The target is an ArsR family transcriptional regulator from Halococcus, possibly a single domain of the protein.

Target sequence: MTAFSESVEQQRFDRLMSLSPSAKLVFVVLQNDHPLTTQEIHEETLLPPRTARYALNKLTDADIINKRVNPHEPRSQLYTPQPVAER

Starting minibinder, 91 residues: SEEEDLEDERNLKLAIEILNEMVGEAIKMAKGLDSEKKIELDLIMKEAKRFIKSGKLDKKELIKILRKFLVKAMKILDEDDDDEDDDDDED

Modelled complex:
Amino acid sequence: MTAFSESVEQQRFDRLMSLSPSAKLVFVVLQNDHPLTTQEIHEETLLPPRTARYALNKLTDADIINKRVNPHEPRSQLYTPQPVAER
Amino acid sequence: SEEEDLEDERNLKLAIEILNEMVGEAIKMAKGLDSEKKIELDLIMKEAKRFIKSGKLDKKELIKILRKFLVKAMKILDEDDDDEDDDDDED
Repeated sequence: MTAFSESVEQQRFDRLMSLSPSAKLVFVVLQNDHPLTTQEIHEETLLPPRTARYALNKLTDADIINKRVNPHEPRSQLYTPQPVAER
Repeated sequence: SEEEDLEDERNLKLAIEILNEMVGEAIKMAKGLDSEKKIELDLIMKEAKRFIKSGKLDKKELIKILRKFLVKAMKILDEDDDDEDDDDDED
């Protein structure tokens, strides 16, 4: 019942390990505090804004985080981490 | 709240694994670097290895080490090209 989801979580972790250091940092921040906007991630990581956006795009494209529209500010996006391996 | 404590410990363990991976990447990157850049990267790698070895569960310190590592790696790899290009584009 849960064995299938564990395999997906391990695949996500493997994909995350292949990403840039900036993407890894953004993910760690999101695991600690979510949901966050792009601006909040910039503030928490101290990454340059373009670097933070690039990292978020890479994480989203790899299906490691979720992006959704902020209903109060449609041009603002909210990010949440997806589960990865527990080991 | 016990669920939150267990999740915090799991997330810290995952972040330590991420830091360990970044140390391995730095070893690969160091092969092509000059002596000064190797020394700088080696210092942050040693700091990271000491933290991993300590077994401490301090996520604030881990995030600080990850940021230090990232800043050094990006400077060494890109020599500030990405940051300078962004500034030039805004002019």

The site is mostly helical. It presents a nonpolar surface, including target Phe13, Met17, Pro21, Leu25 and Val28, interspersed with polar residues such as Ser22, Lys24 and Gln31. Target loops at Leu46–Pro48 and Val84–Glu86 complete it. The starting design meets this surface with its first and third helices.

All structures and outcomes here are model predictions, and none has been checked by experiment. Each variant is compared with its parent, the best design up to that point.

## Variant 1: I18V

I18V ranks worse than the starting design. Binder Ile18, in helix 1, lies against target Leu16, Met17, Lys24 and Val28. Valine is one carbon shorter and may fill this space less well, but the variant has no reliable binding pose from which to confirm that.

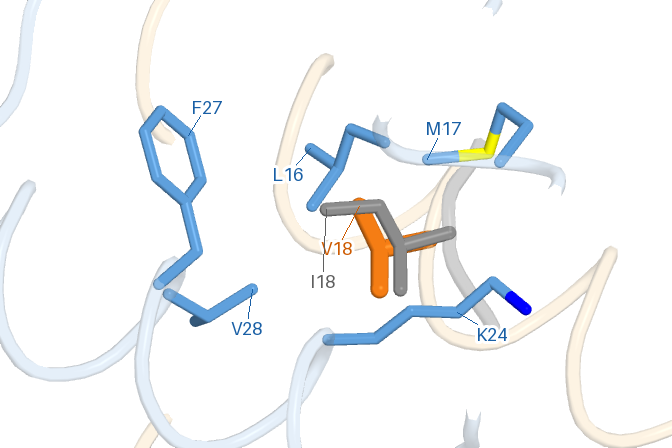
I18V near target Leu16, Met17, Lys24, Phe27 and Val28, with the old side chain gray, the new one orange and target residues blue. Each close-up shows one of several predicted models, with close polar atoms joined by dashes; the text follows the consensus of the predictions, so the two can differ.

## Variant 2: I18V and E40Q

Pairing I18V with E40Q underperforms in silico, and the placement is uncertain. Binder Glu40, in helix 2, has no lasting contact with the target. Removing its charge does not rescue the shortened side chain at position 18.

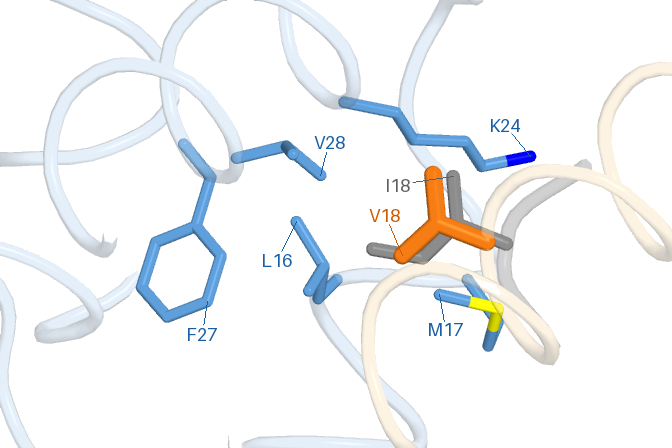
I18V with target Leu16, Met17, Lys24, Phe27 and Val28.

## Variant 3: R10G

R10G gives a predicted loss, with no dependable pose. Binder Arg10 makes no steady target contact in this parent, so the contacts do not explain the result. Glycine's flexibility may weaken helix 1.

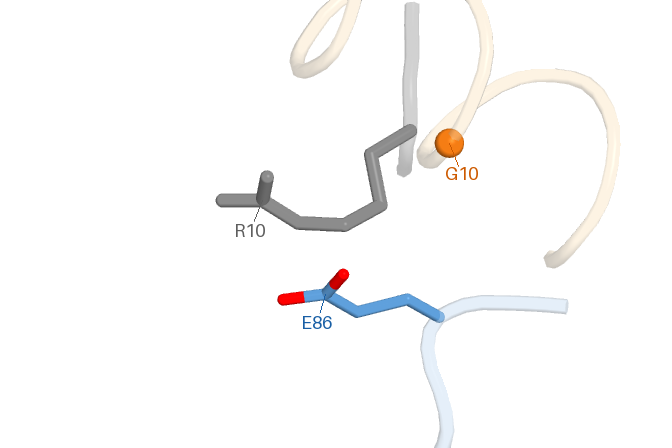
R10G, overlaid on the parent's pose, near target Glu86.

## Variant 4: K13E and L14F

With K13E and L14F, predicted affinity falls and the binder cannot be placed reliably. Binder Lys13 grazes target Glu86, while binder Leu14 rests against target Phe13 and Val84. Glutamate could repel the nearby acid and the aromatic ring could crowd its neighbors; either might be responsible.

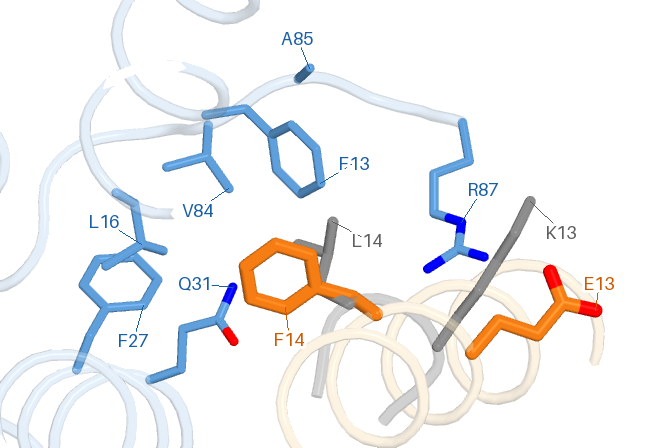
L14F and K13E with target Phe13, Leu16, Phe27, Gln31, Val84, Ala85 and Arg87.

## Variant 5: M22F

Predicted affinity is lower with M22F. Binder Met22, in helix 1, lies along target Pro21 and Lys24. A rigid ring may follow that surface less easily than flexible methionine, although the variant's pose is too uncertain to tell.

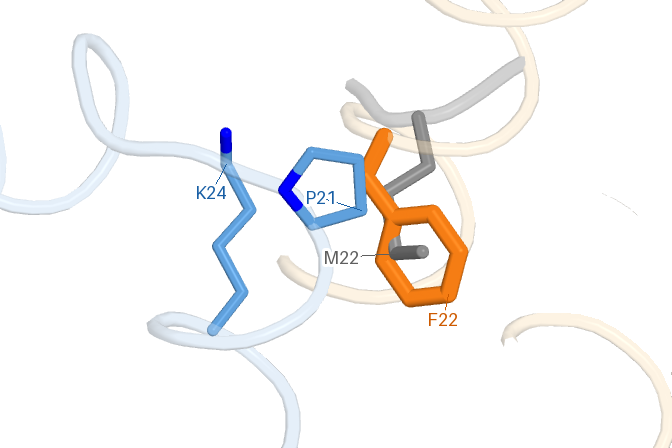
M22F beside target Pro21 and Lys24.

## Variant 6: L14W and I18W

The combination of L14W and I18W ranks worse and yields no trustworthy complex. These binder positions are a helical turn apart, and together cover the target from Phe13 and Val84 to Lys24 and Val28. Two tryptophans probably add more bulk than this face can accommodate.

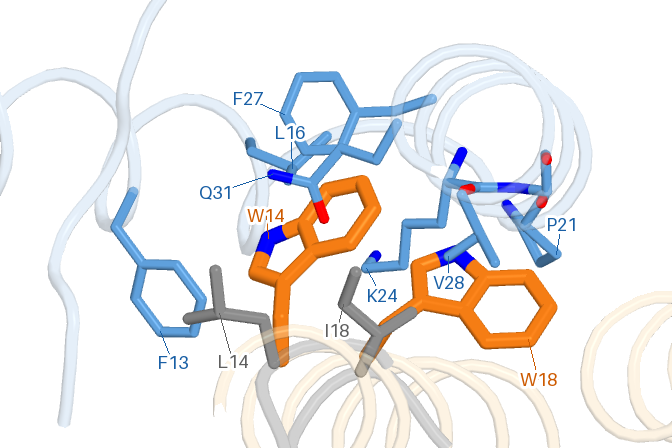
L14W and I18W, overlaid on the parent's pose, with target residues including Phe13, Leu16, Lys24 and Val28.

## Variant 7: L14F and E21A

L14F with E21A is a predicted loss, again without a settled pose. Alanine removes most of the binder Glu21 side chain, which touches target Met17. Every variant so far with an aromatic residue at binder position 14 has lost ground, but each also carries another mutation.

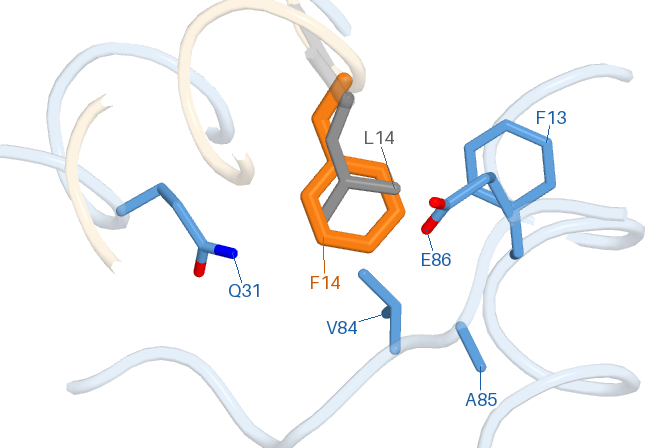
L14F with target Phe13, Gln31, Val84, Ala85 and Glu86.

## Variant 8: K13P and D86M

Together, K13P and D86M underperform in silico, leaving the binding mode unresolved. Binder Lys13 only brushes target Glu86, and binder Asp86 sits in a loop without steady target contact. Proline inside helix 1 is the likelier cause because it interrupts backbone hydrogen bonding, though it is not tested alone.

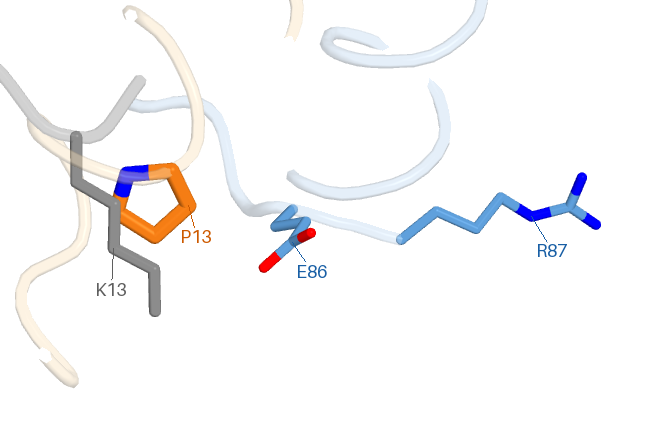
K13P near target Glu86 and Arg87.

## Variant 9: L70K

L70K leaves predicted affinity about the same, and the parent stays. Like leucine, binder Lys70 in helix 3 contacts target Pro21, Ser22, Leu25 and Leu47, plausibly through its long hydrocarbon stem. Elsewhere, binder Leu14 reaches target Ala85, binder Glu17 meets target Phe13, and binder Arg67 forms a salt bridge with target Glu44. These additions bring no clear benefit, but position 70 appears to tolerate a polar tip.

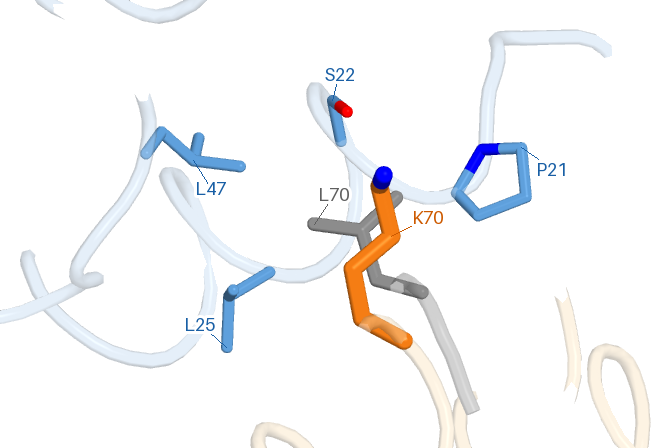
L70K among target Pro21, Ser22, Leu25 and Leu47.

## Variant 10: A15V

A15V ranks worse. Binder Ala15, in helix 1, sits directly against target Val28, where a branched side chain may push the surfaces apart. The variant has no reliable pose, so crowding remains an inference.

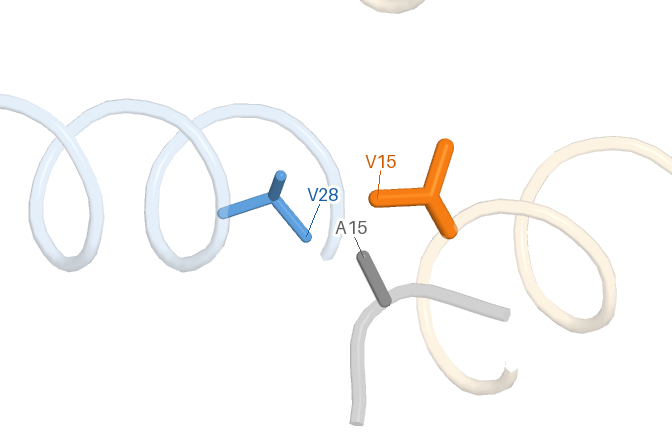
A15V facing target Val28.

## Variant 11: D83N

D83N makes little difference to the ranking and is not kept. Neither aspartate nor asparagine at this binder loop position holds a contact with the target, consistent with this one charge mattering little.

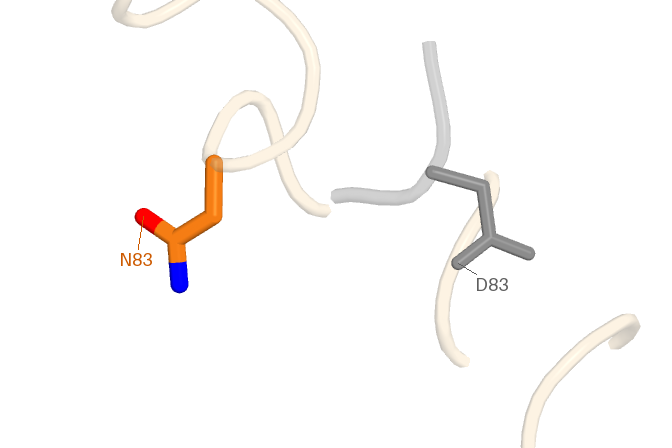
D83N, with the old binder overlaid on the new pose and no target residue close enough to draw.

## Variant 12: L14I and L70Q

L14I with L70Q produces a large predicted gain and becomes the new parent. Binder Ile14 keeps leucine's contacts with target Phe13 and Val84. Binder Gln70 stays against target Pro21 and Leu25, gives up Leu47, and forms a hydrogen bond to Ser22. Binder Glu17 also comes against target Phe13.

Glutamine's amide offers the serine hydroxyl a partner that leucine cannot, and lysine made no such bond. That may explain the gain, but isoleucine's different shape could also contribute, and neither mutation is tested alone.

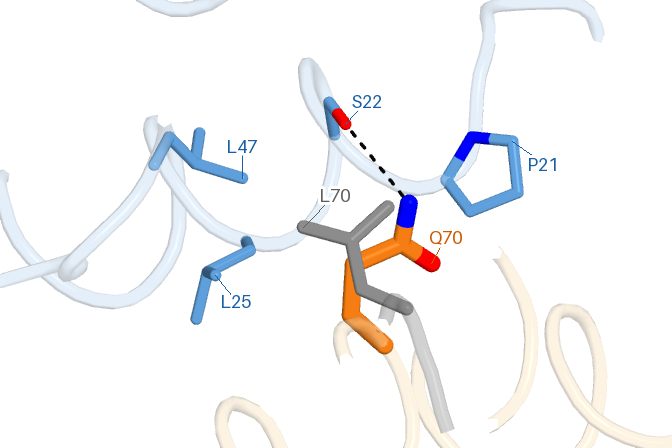
L70Q among target Pro21, Ser22, Leu25 and Leu47.

## Variant 13: R10L and A15L

Predicted affinity falls sharply with R10L and A15L. In this parent, binder Arg10 hydrogen-bonds to the backbone of target Val84. Leucine replaces that bond with nonpolar contacts to target Phe13, Val84 and Glu86, while binder Leu15 still meets target Val28.

The pose shifts. Binder Asn11 moves from target Gln31 to Val28, and binder Lys13 gains a salt bridge with target Glu86. Binder Ile14 loses target Val84, and binder Glu17 loses target Phe13. The new contacts apparently fail to compensate for the displaced fit.

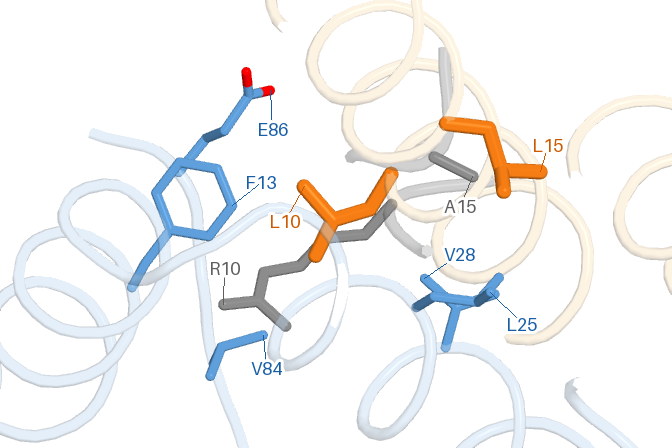
R10L and A15L, with the old binder overlaid on the new pose, near target Phe13, Leu25, Val28, Val84 and Glu86.

## Variant 14: A15L

On its own, A15L ranks far worse, with no dependable placement. It is therefore enough to cause a large predicted loss without R10L. Valine and leucine both underperform here, suggesting that target Val28 leaves room only for a small binder side chain.

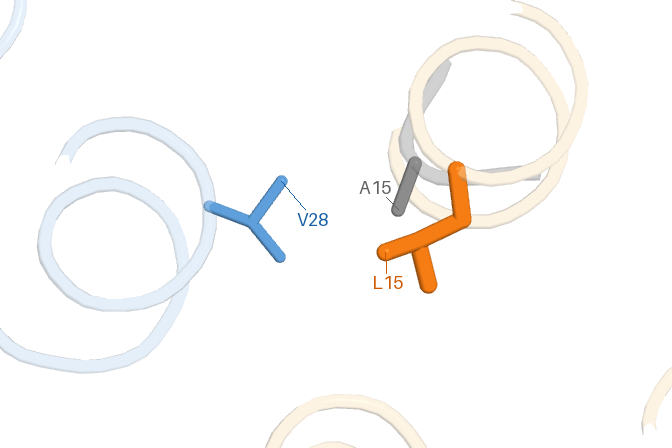
A15L, overlaid on the parent's pose, facing target Val28.

## Variant 15: E17I

E17I outperforms the parent in silico and is carried forward. In helix 1, binder Glu17 touches target Phe13, whereas Ile17 lies against target Glu86. Binder Ile63 gains contact with target Val28, and binder Ile18 loses target Leu16 and Phe27. Removing a negative charge near the target's glutamate may ease repulsion, though the small rearrangements could matter too.

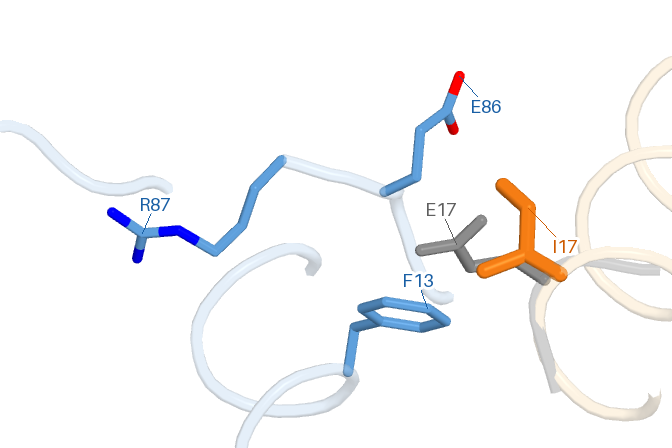
E17I with target Phe13, Glu86 and Arg87.

## Variant 16: M22R and L57V

M22R with L57V brings a large predicted loss. Binder Arg22 retains methionine's contact with target Pro21 but loses Lys24, perhaps because the positive charges repel. Binder Gln70 fits less closely against target Ser22, and a new salt bridge from binder Lys13 to target Glu86 does not compensate. Binder loop position 57 has no steady target contact with either side chain, but L57V could still affect the fold.

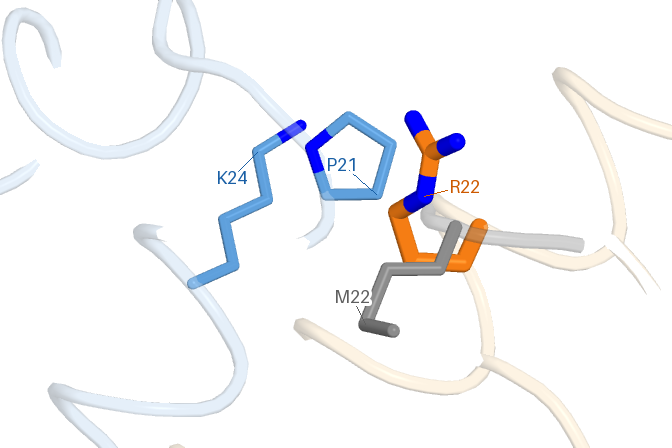
M22R beside target Pro21 and Lys24.

## Variant 17: L6E and A73Y

Predicted affinity is much lower with L6E and A73Y. Binder position 6, in helix 1, holds no target contact before or after. In helix 3, Tyr73 reaches target Pro21, which alanine did not, while binder Ile63 loses target Val28. The bulky ring may unseat that helix, but the mutations' effects cannot be separated.

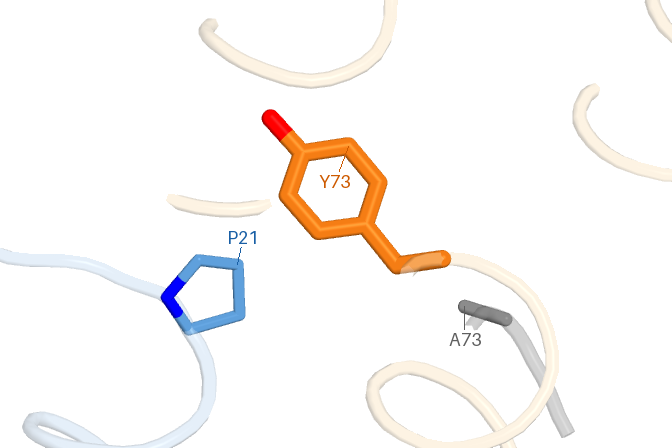
A73Y near target Pro21.

## Variant 18: R10L

R10L alone ranks worse. Binder Arg10 only skims target Val84 and Ala85 in this parent, and leucine keeps no steady contact. Such light contacts explain little, but glycine also underperforms here, suggesting some value in a long, polar side chain.

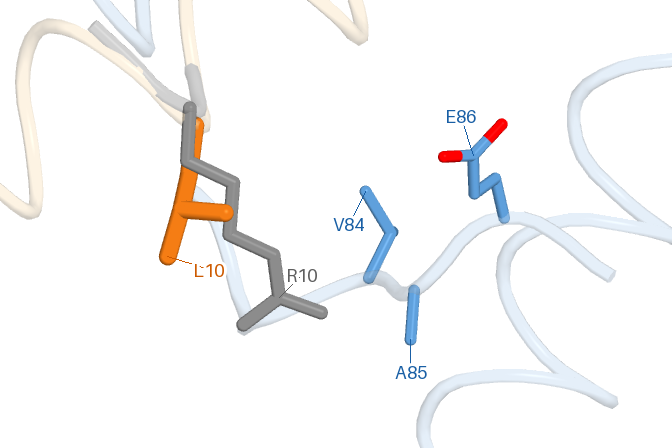
R10L near target Val84, Ala85 and Glu86.

## The final design

The best design is variant 15, carrying L14I, E17I and L70Q. It ranks far better than the start, and its interface is predicted with confidence.

Final sequence: SEEEDLEDERNLKIAIIILNEMVGEAIKMAKGLDSEKKIELDLIMKEAKRFIKSGKLDKKELIKILRKFQVKAMKILDEDDDDEDDDDDED

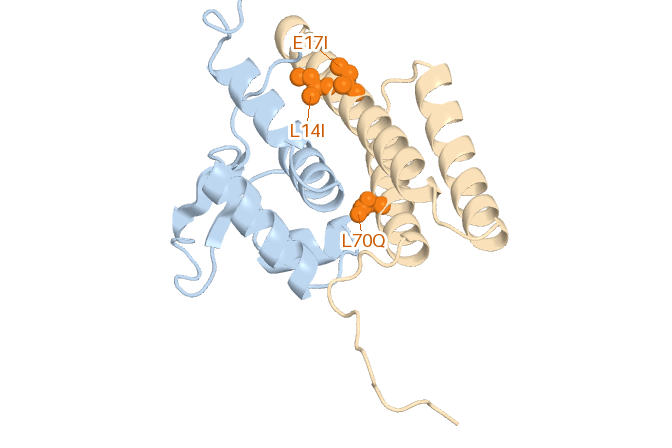
The final complex, with the target pale blue, the binder pale orange and side chains that differ from the start as orange spheres.

## What the target wants

On binder helix 1, the predictions favor moderately sized nonpolar side chains: Ile14 against target Phe13 and Val84, Ile18 against target Met17, Lys24 and Val28, and flexible Met22 against target Pro21 and Lys24. They favor keeping Ala15 small opposite target Val28, isoleucine over glutamate at position 17 near target Glu86, and arginine at position 10.

On helix 3, the favored design pairs Gln70 with target Ser22 through a hydrogen bond, although its gain comes together with Ile14. Binder Ile63 and Leu66 cover target Val28, Arg67 bonds to the backbone of target Glu44, Val71 meets target Leu46, and Met74 reaches target Pro48 and Thr51. These supporting positions are not varied, so their best side chains remain unknown.

The predictions argue against enlarging binder position 15, shortening 18, placing phenylalanine at 22, or putting glycine or leucine at 10. Aromatics at 14, 18 or 73, arginine at 22, and proline or glutamate at 13 also look unfavorable, though only paired mutations test them. Throughout, added contacts alone do not ensure higher predicted affinity; the models seem to favor keeping both helices closely seated.